Student: The target is a Bromo domain-containing protein from Pseudomonas: MTWTDEDMCIAQWMLAEYRKQDYLPQAVAAREIRLMFGNAHVYQNRHGNWAVNKPILEAFKALTAEYVVWSRSFQLWRPRTAQDPAGIRVSR
The starting antibody Fv, numbered sequentially along each chain, is: VH: EVQLVESGGSVVQPGRALRLSCAASGISLSDYLMYWVRQAPGKGLEWLGVILRSGGKTYYADSVKGRFTISRDNSKNTLYLQMNSLRIEDTAVYYCAKNYQTENSLYFAMDVWGQGTTVTVSS VL: QSVLTQPRSVSGSPGQSVTISCTGTSSDVRRIAFVSWYQQHPGKAPKFMIYDDTKRASGVPDRFSGSKSGNTASLIISGLQAEDEADYYCSSLGSAVAIVFGGGTQLTVL

A model of the two together, with the target as the first chain:
């Protein structure tokens, strides 16, 4: 396993946040995670933006079905649309 | 078939310590997030804290942080609440409860409760 | 400090419907999440009724339903029966993995 029990708890919180609007920006999630769970679960990337630690992201990926897609350009999770190729969970 | 049974409640004076136990059957406690909750006479439910599955990491309500400690003994399948520096306002029925979860989903809900053990702090 | 606000009491007649509200009212619970509902009869432990905002626990009659809109959750009890007379508590995930309970609502069936 690549994640701890705490990582899964945080991923479940991320799922709840996603469900409120069917989208979740990583920077927003990272800021809230830092405030709620502590600095140990987030980091500042080389561009100075807050990001969520990889084990938490893997747990979140495991919780979400193929219908949730990561958008690289917008740095957020959103629902799959008809334009997203089958089996692909990453969008430009 | 899952059962939680609290014990160790008694009448104690302010400033004293007391340890509560929660014995589980039908499950392995190490597989679950486990909670302590209390209810003062005529009052509502108050969440006290949680122990996570891995590493035994704990979180506490501000009202008890620094005074109460949650632990478990996996060999005895028993959850504990160590209560130090007891105050009159700690008088309550104390419940342990199991988090509702499936293999890969946590719901942060208490699906199985013990019947409670009563702590009375009185001079 | 996190607070979930419930009405102190509600009442209804047998066969009617009642709604019990649960609203997050502090900065720490500005967005309620993973809402659960518990029923408590006098002298008994709380009973698990609703979880994940809207899902019924096993064995709970379908006349109990949960909903959530914005920062307010609701427990709706239709077809009221005498045995529904009890205290009802909501809970939400608060900060970290902490759980916050509402103050409780006393339901009287008249």
């Amino acid at each position: 396993m690549t994640w701890t029990d705490e990582d899964m708890c945080i991923a479940q919180w991320m799922l709840a946040e996603y469900r409120k609007q069917d989208y979740l920006p990583q920077a927003v999630a990272a800021r809230e995670i830092r405030l709620m769970f502590g600095n140990a679960h987030v980091y500042q990337n080389r561009h100075g933006n807050w990001a969520v630690n990889k084990p938490i992201l893997e747990a979140f990926k495991a919780l979400t079905a193929e219908y949730v897609v990561w958008s690289r350009s917008f740095q957020l999770w959103r629902p799959r649309t008809a334009q997203d190729p089958a089996g692909i969970r990453v969008s430009r | 078939e899952v059962q939680l049974v609290e014990s160790g409640g008694s009448v104690v004076q302010p400033g004293r310590a007391l340890r509560l136990s929660c014995a589980a059957s039908g499950i392995s406690l190490s597989d679950y997030l486990m909670y302590w909750v209390r209810q003062a006479p005529g009052k509502g439910l108050e969440w006290l804290g949680v122990i996570l599955r891995s590493g035994g990491k704990t979180y506490y309500a501000d009202s008890v942080k620094g005074r109460f400690t949650i632990s478990r003994d996996n060999s005895k399948n028993t959850l504990y609440l160590q209560m130090n520096s007891l105050r009159i306002e700690d008088t309550a029925v104390y419940y342990c409860a199991k988090n509702y979860q499936t293999e890969n989903s946590l719901y942060f809900a208490m699906d199985v409760w013990g019947q409670g053990t009563t702590v009375t702090v009185s001079s | 400090q996190s607070v979930l606000t419930q009405p102190r009491s509600v009442s209804g007649s047998p066969g009617q419907s009642v709604t019990i509200s649960c609203t997050g009212t502090s900065s720490d619970v500005r967005r309620i999440a993973f809402v659960s509902w518990y029923q408590q009869h006098p002298g008994k432990a709380p009973k698990f009724m609703i979880y994940d905002d809207t899902k019924r626990a096993s064995g709970v009659p379908d006349r109990f339903s949960g909903s959530k809109s914005g920062n307010t959750a609701s427990l709706i009890i239709s077809g009221l029966q005498a045995e529904d007379e009890a205290d009802y508590y909501c809970s939400s995930l608060g900060s970290a993995v902490a759980i916050v309970f509402g103050g409780g609502t006393q339901l009287t069936v008249l």

Tutor: All structures and effects here come from computation, not from experiment.

Student: What does heavy-chain Y59H with light-chain S95W do? Y59, in CDR-H2, hydrogen-bonds to target E6, while S95, in CDR-L3, grazes target M36.

Tutor: Predicted binding is weaker than for the starting design, our reference, and no reliable pose emerges. The shorter histidine may miss E6, or the tryptophan may not fit.

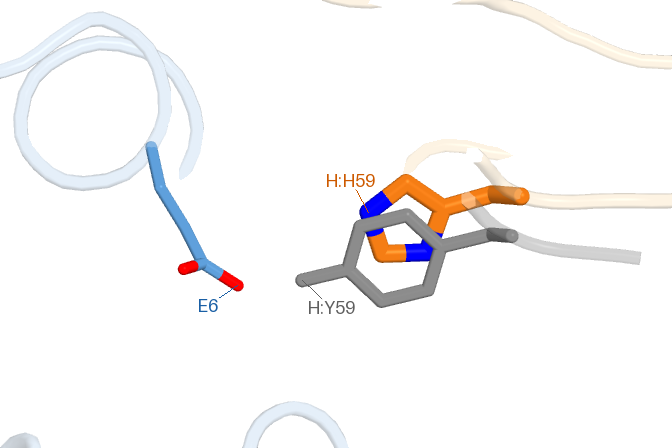
Heavy-chain Y59H beside target E6, with the old side chain gray, the new one orange and the target blue. Only one of the repeated predictions is pictured each time, with dashes for its possible hydrogen bonds; a bond that most other predictions lack is treated as absent in the text.

Student: And heavy-chain S54D/L106Y? S54, in CDR-H2, hydrogen-bonds to the backbone of target D5, and L106, in CDR-H3, rests against target M8 and C9.

Tutor: This is a poorer predicted binder, with an uncertain placement. Aspartate could repel D5, and tyrosine could crowd the helix that leucine lies against.

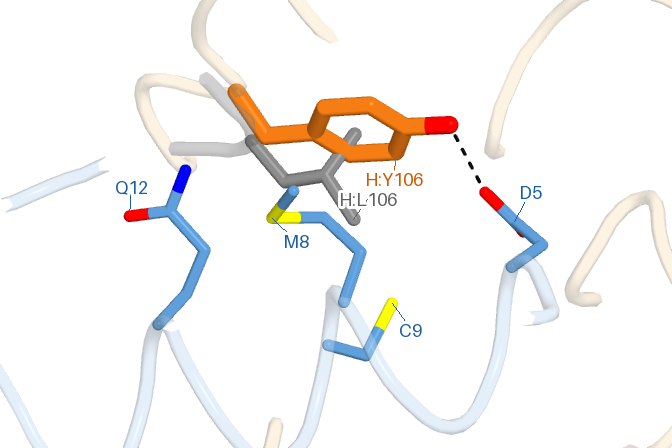
Heavy-chain L106Y with target D5, M8, C9 and Q12.

Student: What about light-chain R31K/I32W in CDR-L1? R31 lies against target K20, and I32 has no consistent contact.

Tutor: The predicted effect is negative, and the complex cannot be modelled with confidence. Lysine preserves the charge, so the bulky tryptophan may be disturbing the loop, but the two are not separated.

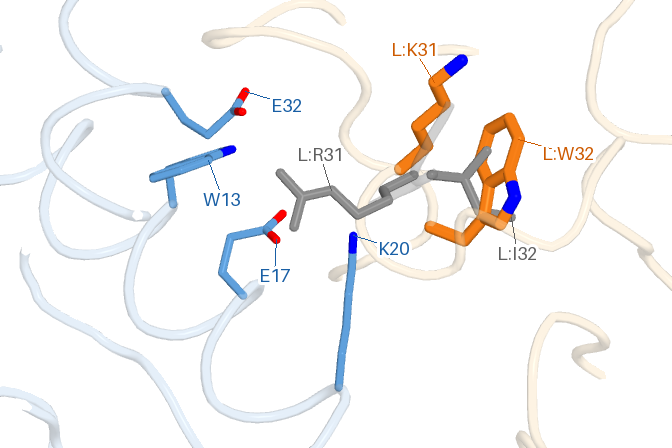
Light-chain R31K/I32W with target W13, E17, K20 and E32.

Student: Suppose we make light-chain R30N/R31D. R30 has no steady partner, and R31 again starts against target K20.

Tutor: Predicted binding is about the same, so we keep the reference. N30 brushes K20 and D31 packs against it. Opposite charges might be expected to help, but no salt bridge appears.

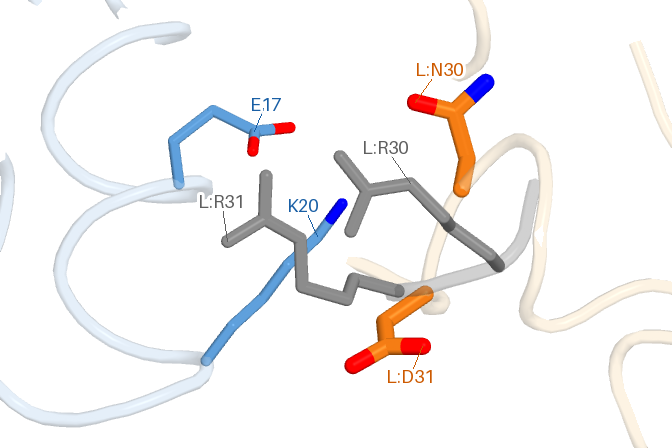
Light-chain R30N/R31D near target E17 and K20, with the old binder overlaid on the new pose.

Student: Next is heavy-chain Y59R with light-chain L93I. Y59 has its hydrogen bond to target E6, and L93, in CDR-L3, only skims target W13.

Tutor: The pair is predicted to diminish binding and yields no trustworthy pose. Arginine complements E6 in charge, but perhaps not in geometry, or isoleucine's branching may strain CDR-L3.

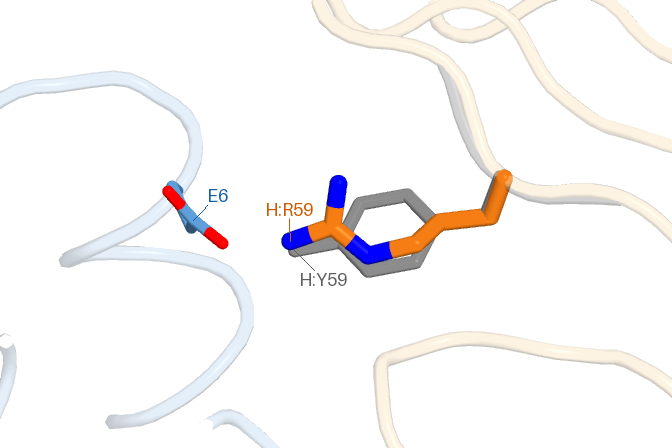
Heavy-chain Y59R by target E6, overlaid on the reference pose.

Student: What does heavy-chain S54D do alone, replacing the serine bonded to the backbone of target D5?

Tutor: It gives a poorer predicted binder with no settled pose. In this reference, a small neutral hydroxyl probably suits the acidic surroundings better than a carboxylate.

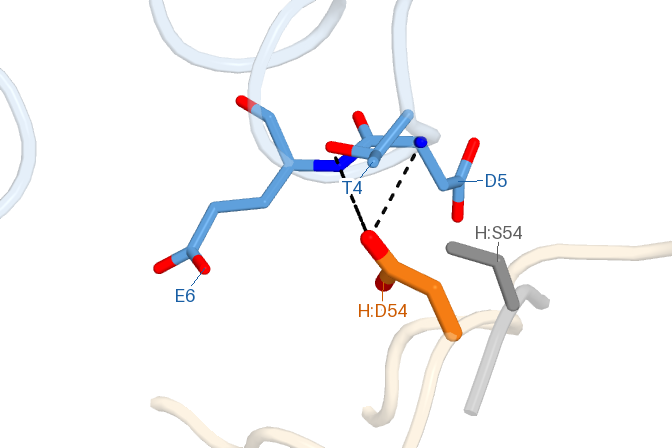
Heavy-chain S54D with target T4, D5 and E6.

Student: And light-chain V97S? That CDR-L3 valine nestles against target C9 and F37.

Tutor: Predicted binding is weaker, and the docking becomes uncertain. C9 and F37 form a hydrophobic patch, which a smaller, polar serine probably covers badly.

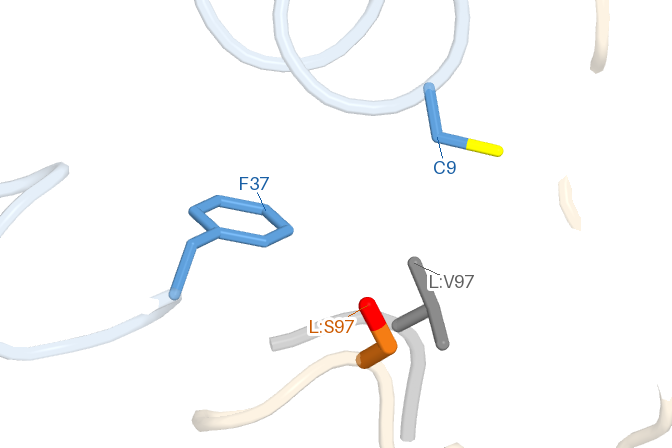
Light-chain V97S by target C9 and F37, overlaid on the reference pose.

Student: How about light-chain R31K/A96W? R31 contacts target K20, and A96, in CDR-L3, sits against target F37.

Tutor: The predicted effect is negative, again without a dependable structure. Tryptophan may be too large for a space that alanine already fills, though R31K could contribute.

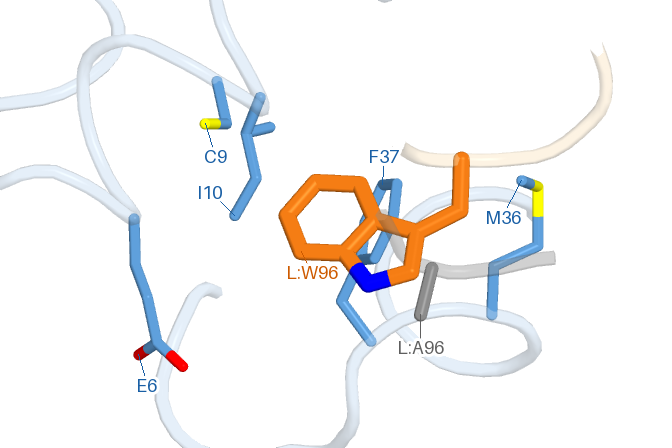
Light-chain A96W with target E6, C9, I10, M36 and F37.

Student: What if heavy-chain Y59E alone replaces the tyrosine bonded to target E6?

Tutor: That is predicted to diminish binding, and no clear pose is found. Replacing a hydrogen-bond donor with an acid beside another acid is a plausible cause.

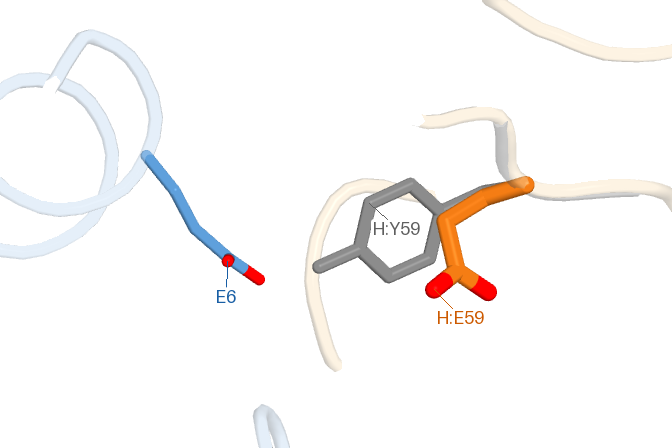
Heavy-chain Y59E by target E6, overlaid on the reference pose.

Student: Then comes heavy-chain K57Y with light-chain D52Q. K57, in CDR-H2, packs against target E6 and forms a salt bridge with it. D52, in CDR-L2, just reaches target R19.

Tutor: The variant is a poorer predicted binder, and its position is unresolved. Tyrosine cannot keep the salt bridge, and glutamine gives up any attraction to R19, so either lost charge could matter.

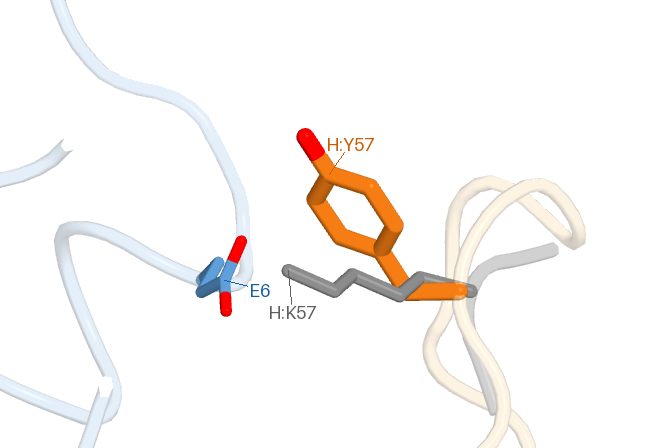
Heavy-chain K57Y by target E6, overlaid on the reference pose.

Student: What about light-chain A33Y/G94K? A33, in CDR-L1, packs against target A16, and G94, in CDR-L3, has no regular contact.

Tutor: Predicted binding is stronger, and this becomes the reference. Y33 hydrogen-bonds to target W13 and packs against W13 and M36, while K94 grazes M36. Tyrosine's broad ring and hydroxyl plausibly suit that surface, though neither mutation is tested alone.

The pose also shifts. Heavy-chain L52 moves from target E6 to D5, heavy-chain Y59 gains packing on E6, and light-chain L93 gains it on C9. Heavy-chain F108 loses its packing on target Q12, as does light-chain R31 on K20.

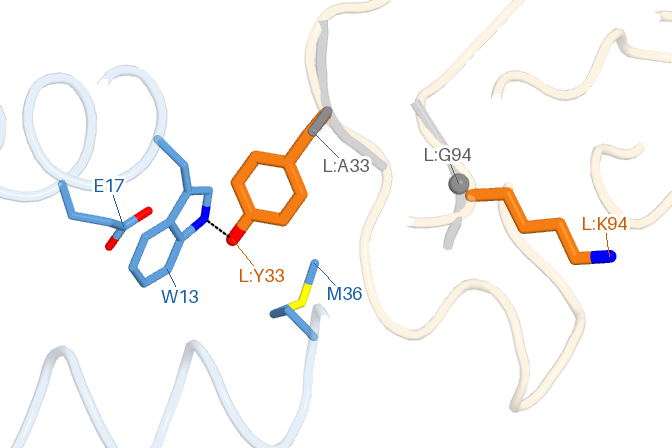
Light-chain A33Y/G94K with target W13, E17 and M36, with the old binder overlaid on the new pose.

Student: From there, what does heavy-chain N104G do? This CDR-H3 asparagine lightly touches target Q12 and L63.

Tutor: The predicted effect is negative. Glycine still brushes both, plus target M8, so the contacts explain little. It may make the loop too flexible.

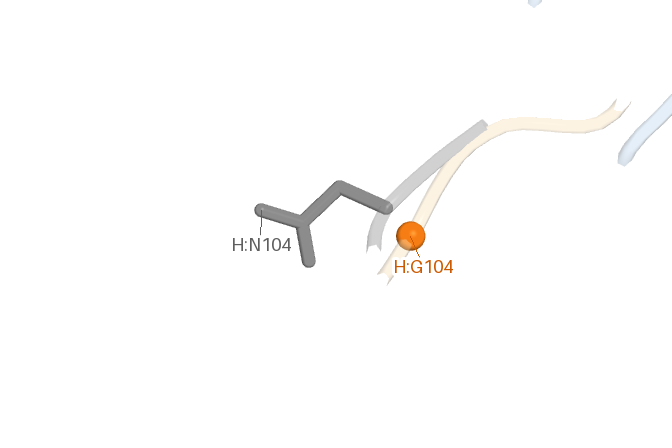
Heavy-chain N104G, with no target residue near enough to draw.

Student: And heavy-chain S54D/Y59E together? S54 now only grazes target D5, while Y59 hydrogen-bonds to and packs against target E6.

Tutor: This is a better predicted binder and the new reference, although each mutation was unfavorable in the starting design. D54 packs against target T4 and D5 and hydrogen-bonds to the D5 backbone. E59 loses the tyrosine's contacts, and both new acids sit near like charges, D5 and E6. Perhaps the shifted pose lets the new contacts of D54 outweigh those costs, but this step cannot apportion the credit.

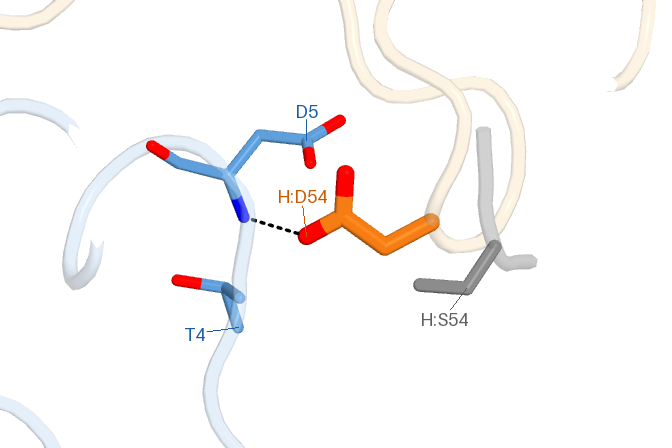
Heavy-chain S54D with target T4 and D5.

Student: What does heavy-chain N104G do in this reference, where the asparagine still skims target Q12 and L63?

Tutor: Predicted binding is weaker here too. Glycine is left brushing only target M8. Two such results from a residue with so little contact suggest that it helps shape CDR-H3.

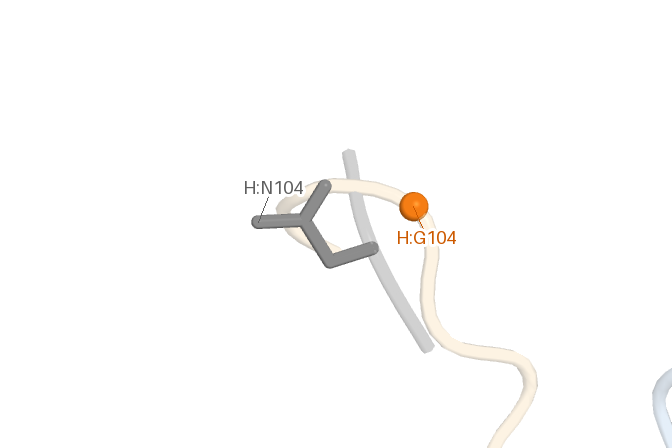
Heavy-chain N104G, with no target residue within drawing range.

Student: How about heavy-chain L33I, in CDR-H1, where leucine packs against target D5?

Tutor: The predicted effect is neutral, and the mutation is not kept. Isoleucine makes the same contact, as one might expect from its similar size. A salt bridge appears between light-chain R30 and target E32, without a net predicted gain.

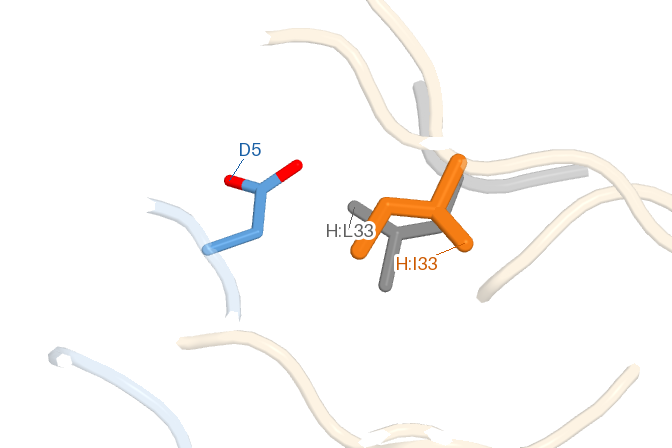
Heavy-chain L33I beside target D5.

Student: And heavy-chain S105I? That CDR-H3 serine makes a glancing contact with target Q12.

Tutor: It is predicted to boost binding and is carried forward. Isoleucine lightly touches target Q12 and L63, while light-chain A96 loses its packing against target E6. Such faint contacts hardly explain the gain, though a branched hydrophobic side chain might steady the loop or shelter L63.

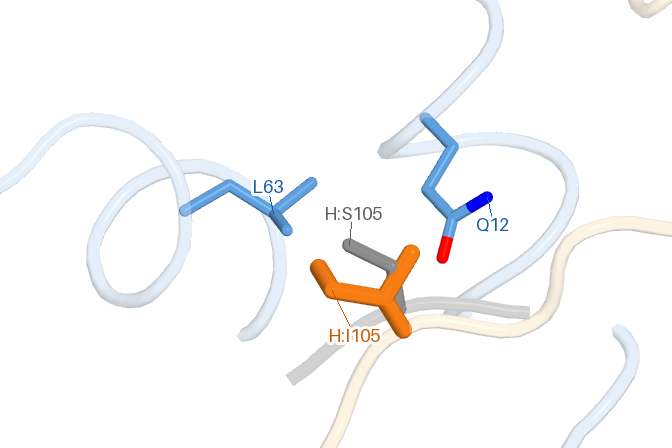
Heavy-chain S105I with target Q12 and L63.

Student: Which design comes out best overall?

Tutor: The one with heavy-chain S54D/Y59E/S105I and light-chain A33Y/G94K. It is a far better predicted binder than the start, with a confidently modelled interface.
Its sequence is: VH: EVQLVESGGSVVQPGRALRLSCAASGISLSDYLMYWVRQAPGKGLEWLGVILRDGGKTEYADSVKGRFTISRDNSKNTLYLQMNSLRIEDTAVYYCAKNYQTENILYFAMDVWGQGTTVTVSS VL: QSVLTQPRSVSGSPGQSVTISCTGTSSDVRRIYFVSWYQQHPGKAPKFMIYDDTKRASGVPDRFSGSKSGNTASLIISGLQAEDEADYYCSSLKSAVAIVFGGGTQLTVL

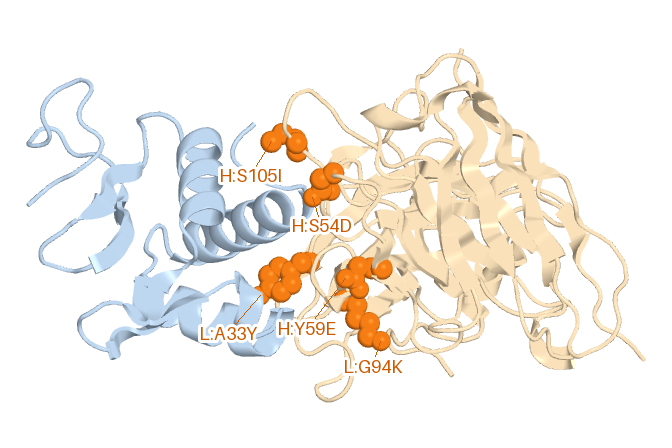
The whole final complex, with the target pale blue, the binder pale orange and side chains that differ from the start as orange spheres.

Student: So what does this target want from a binder?

Tutor: The predictions favor positive charges facing target D5 and E6, supplied by salt bridges from heavy-chain R53 and K57, with heavy-chain L33 and L52 packing against D5. Along the same helix, they favor hydrophobic cover: heavy-chain L106 on target M8, heavy-chain F108 and light-chain L93 and V97 on C9, and L93 also on F37. Aromatic side chains suit target W13. Light-chain F34 packs there and on Q12, while light-chain Y33, introduced with K94, hydrogen-bonds to W13 and E17 and lies against M36. In CDR-H3, the predictions prefer isoleucine to serine at 105 and asparagine to glycine at 104.

They disfavor serine at light-chain 97. Combinations that remove heavy-chain K57, enlarge heavy-chain L106, or put tryptophan at light-chain 32, 95 or 96 also fare badly, though none of those changes is isolated. Acids at heavy-chain 54 and 59 are favored only as a pair in the shifted pose, so judge a charge in the setting where it will actually sit.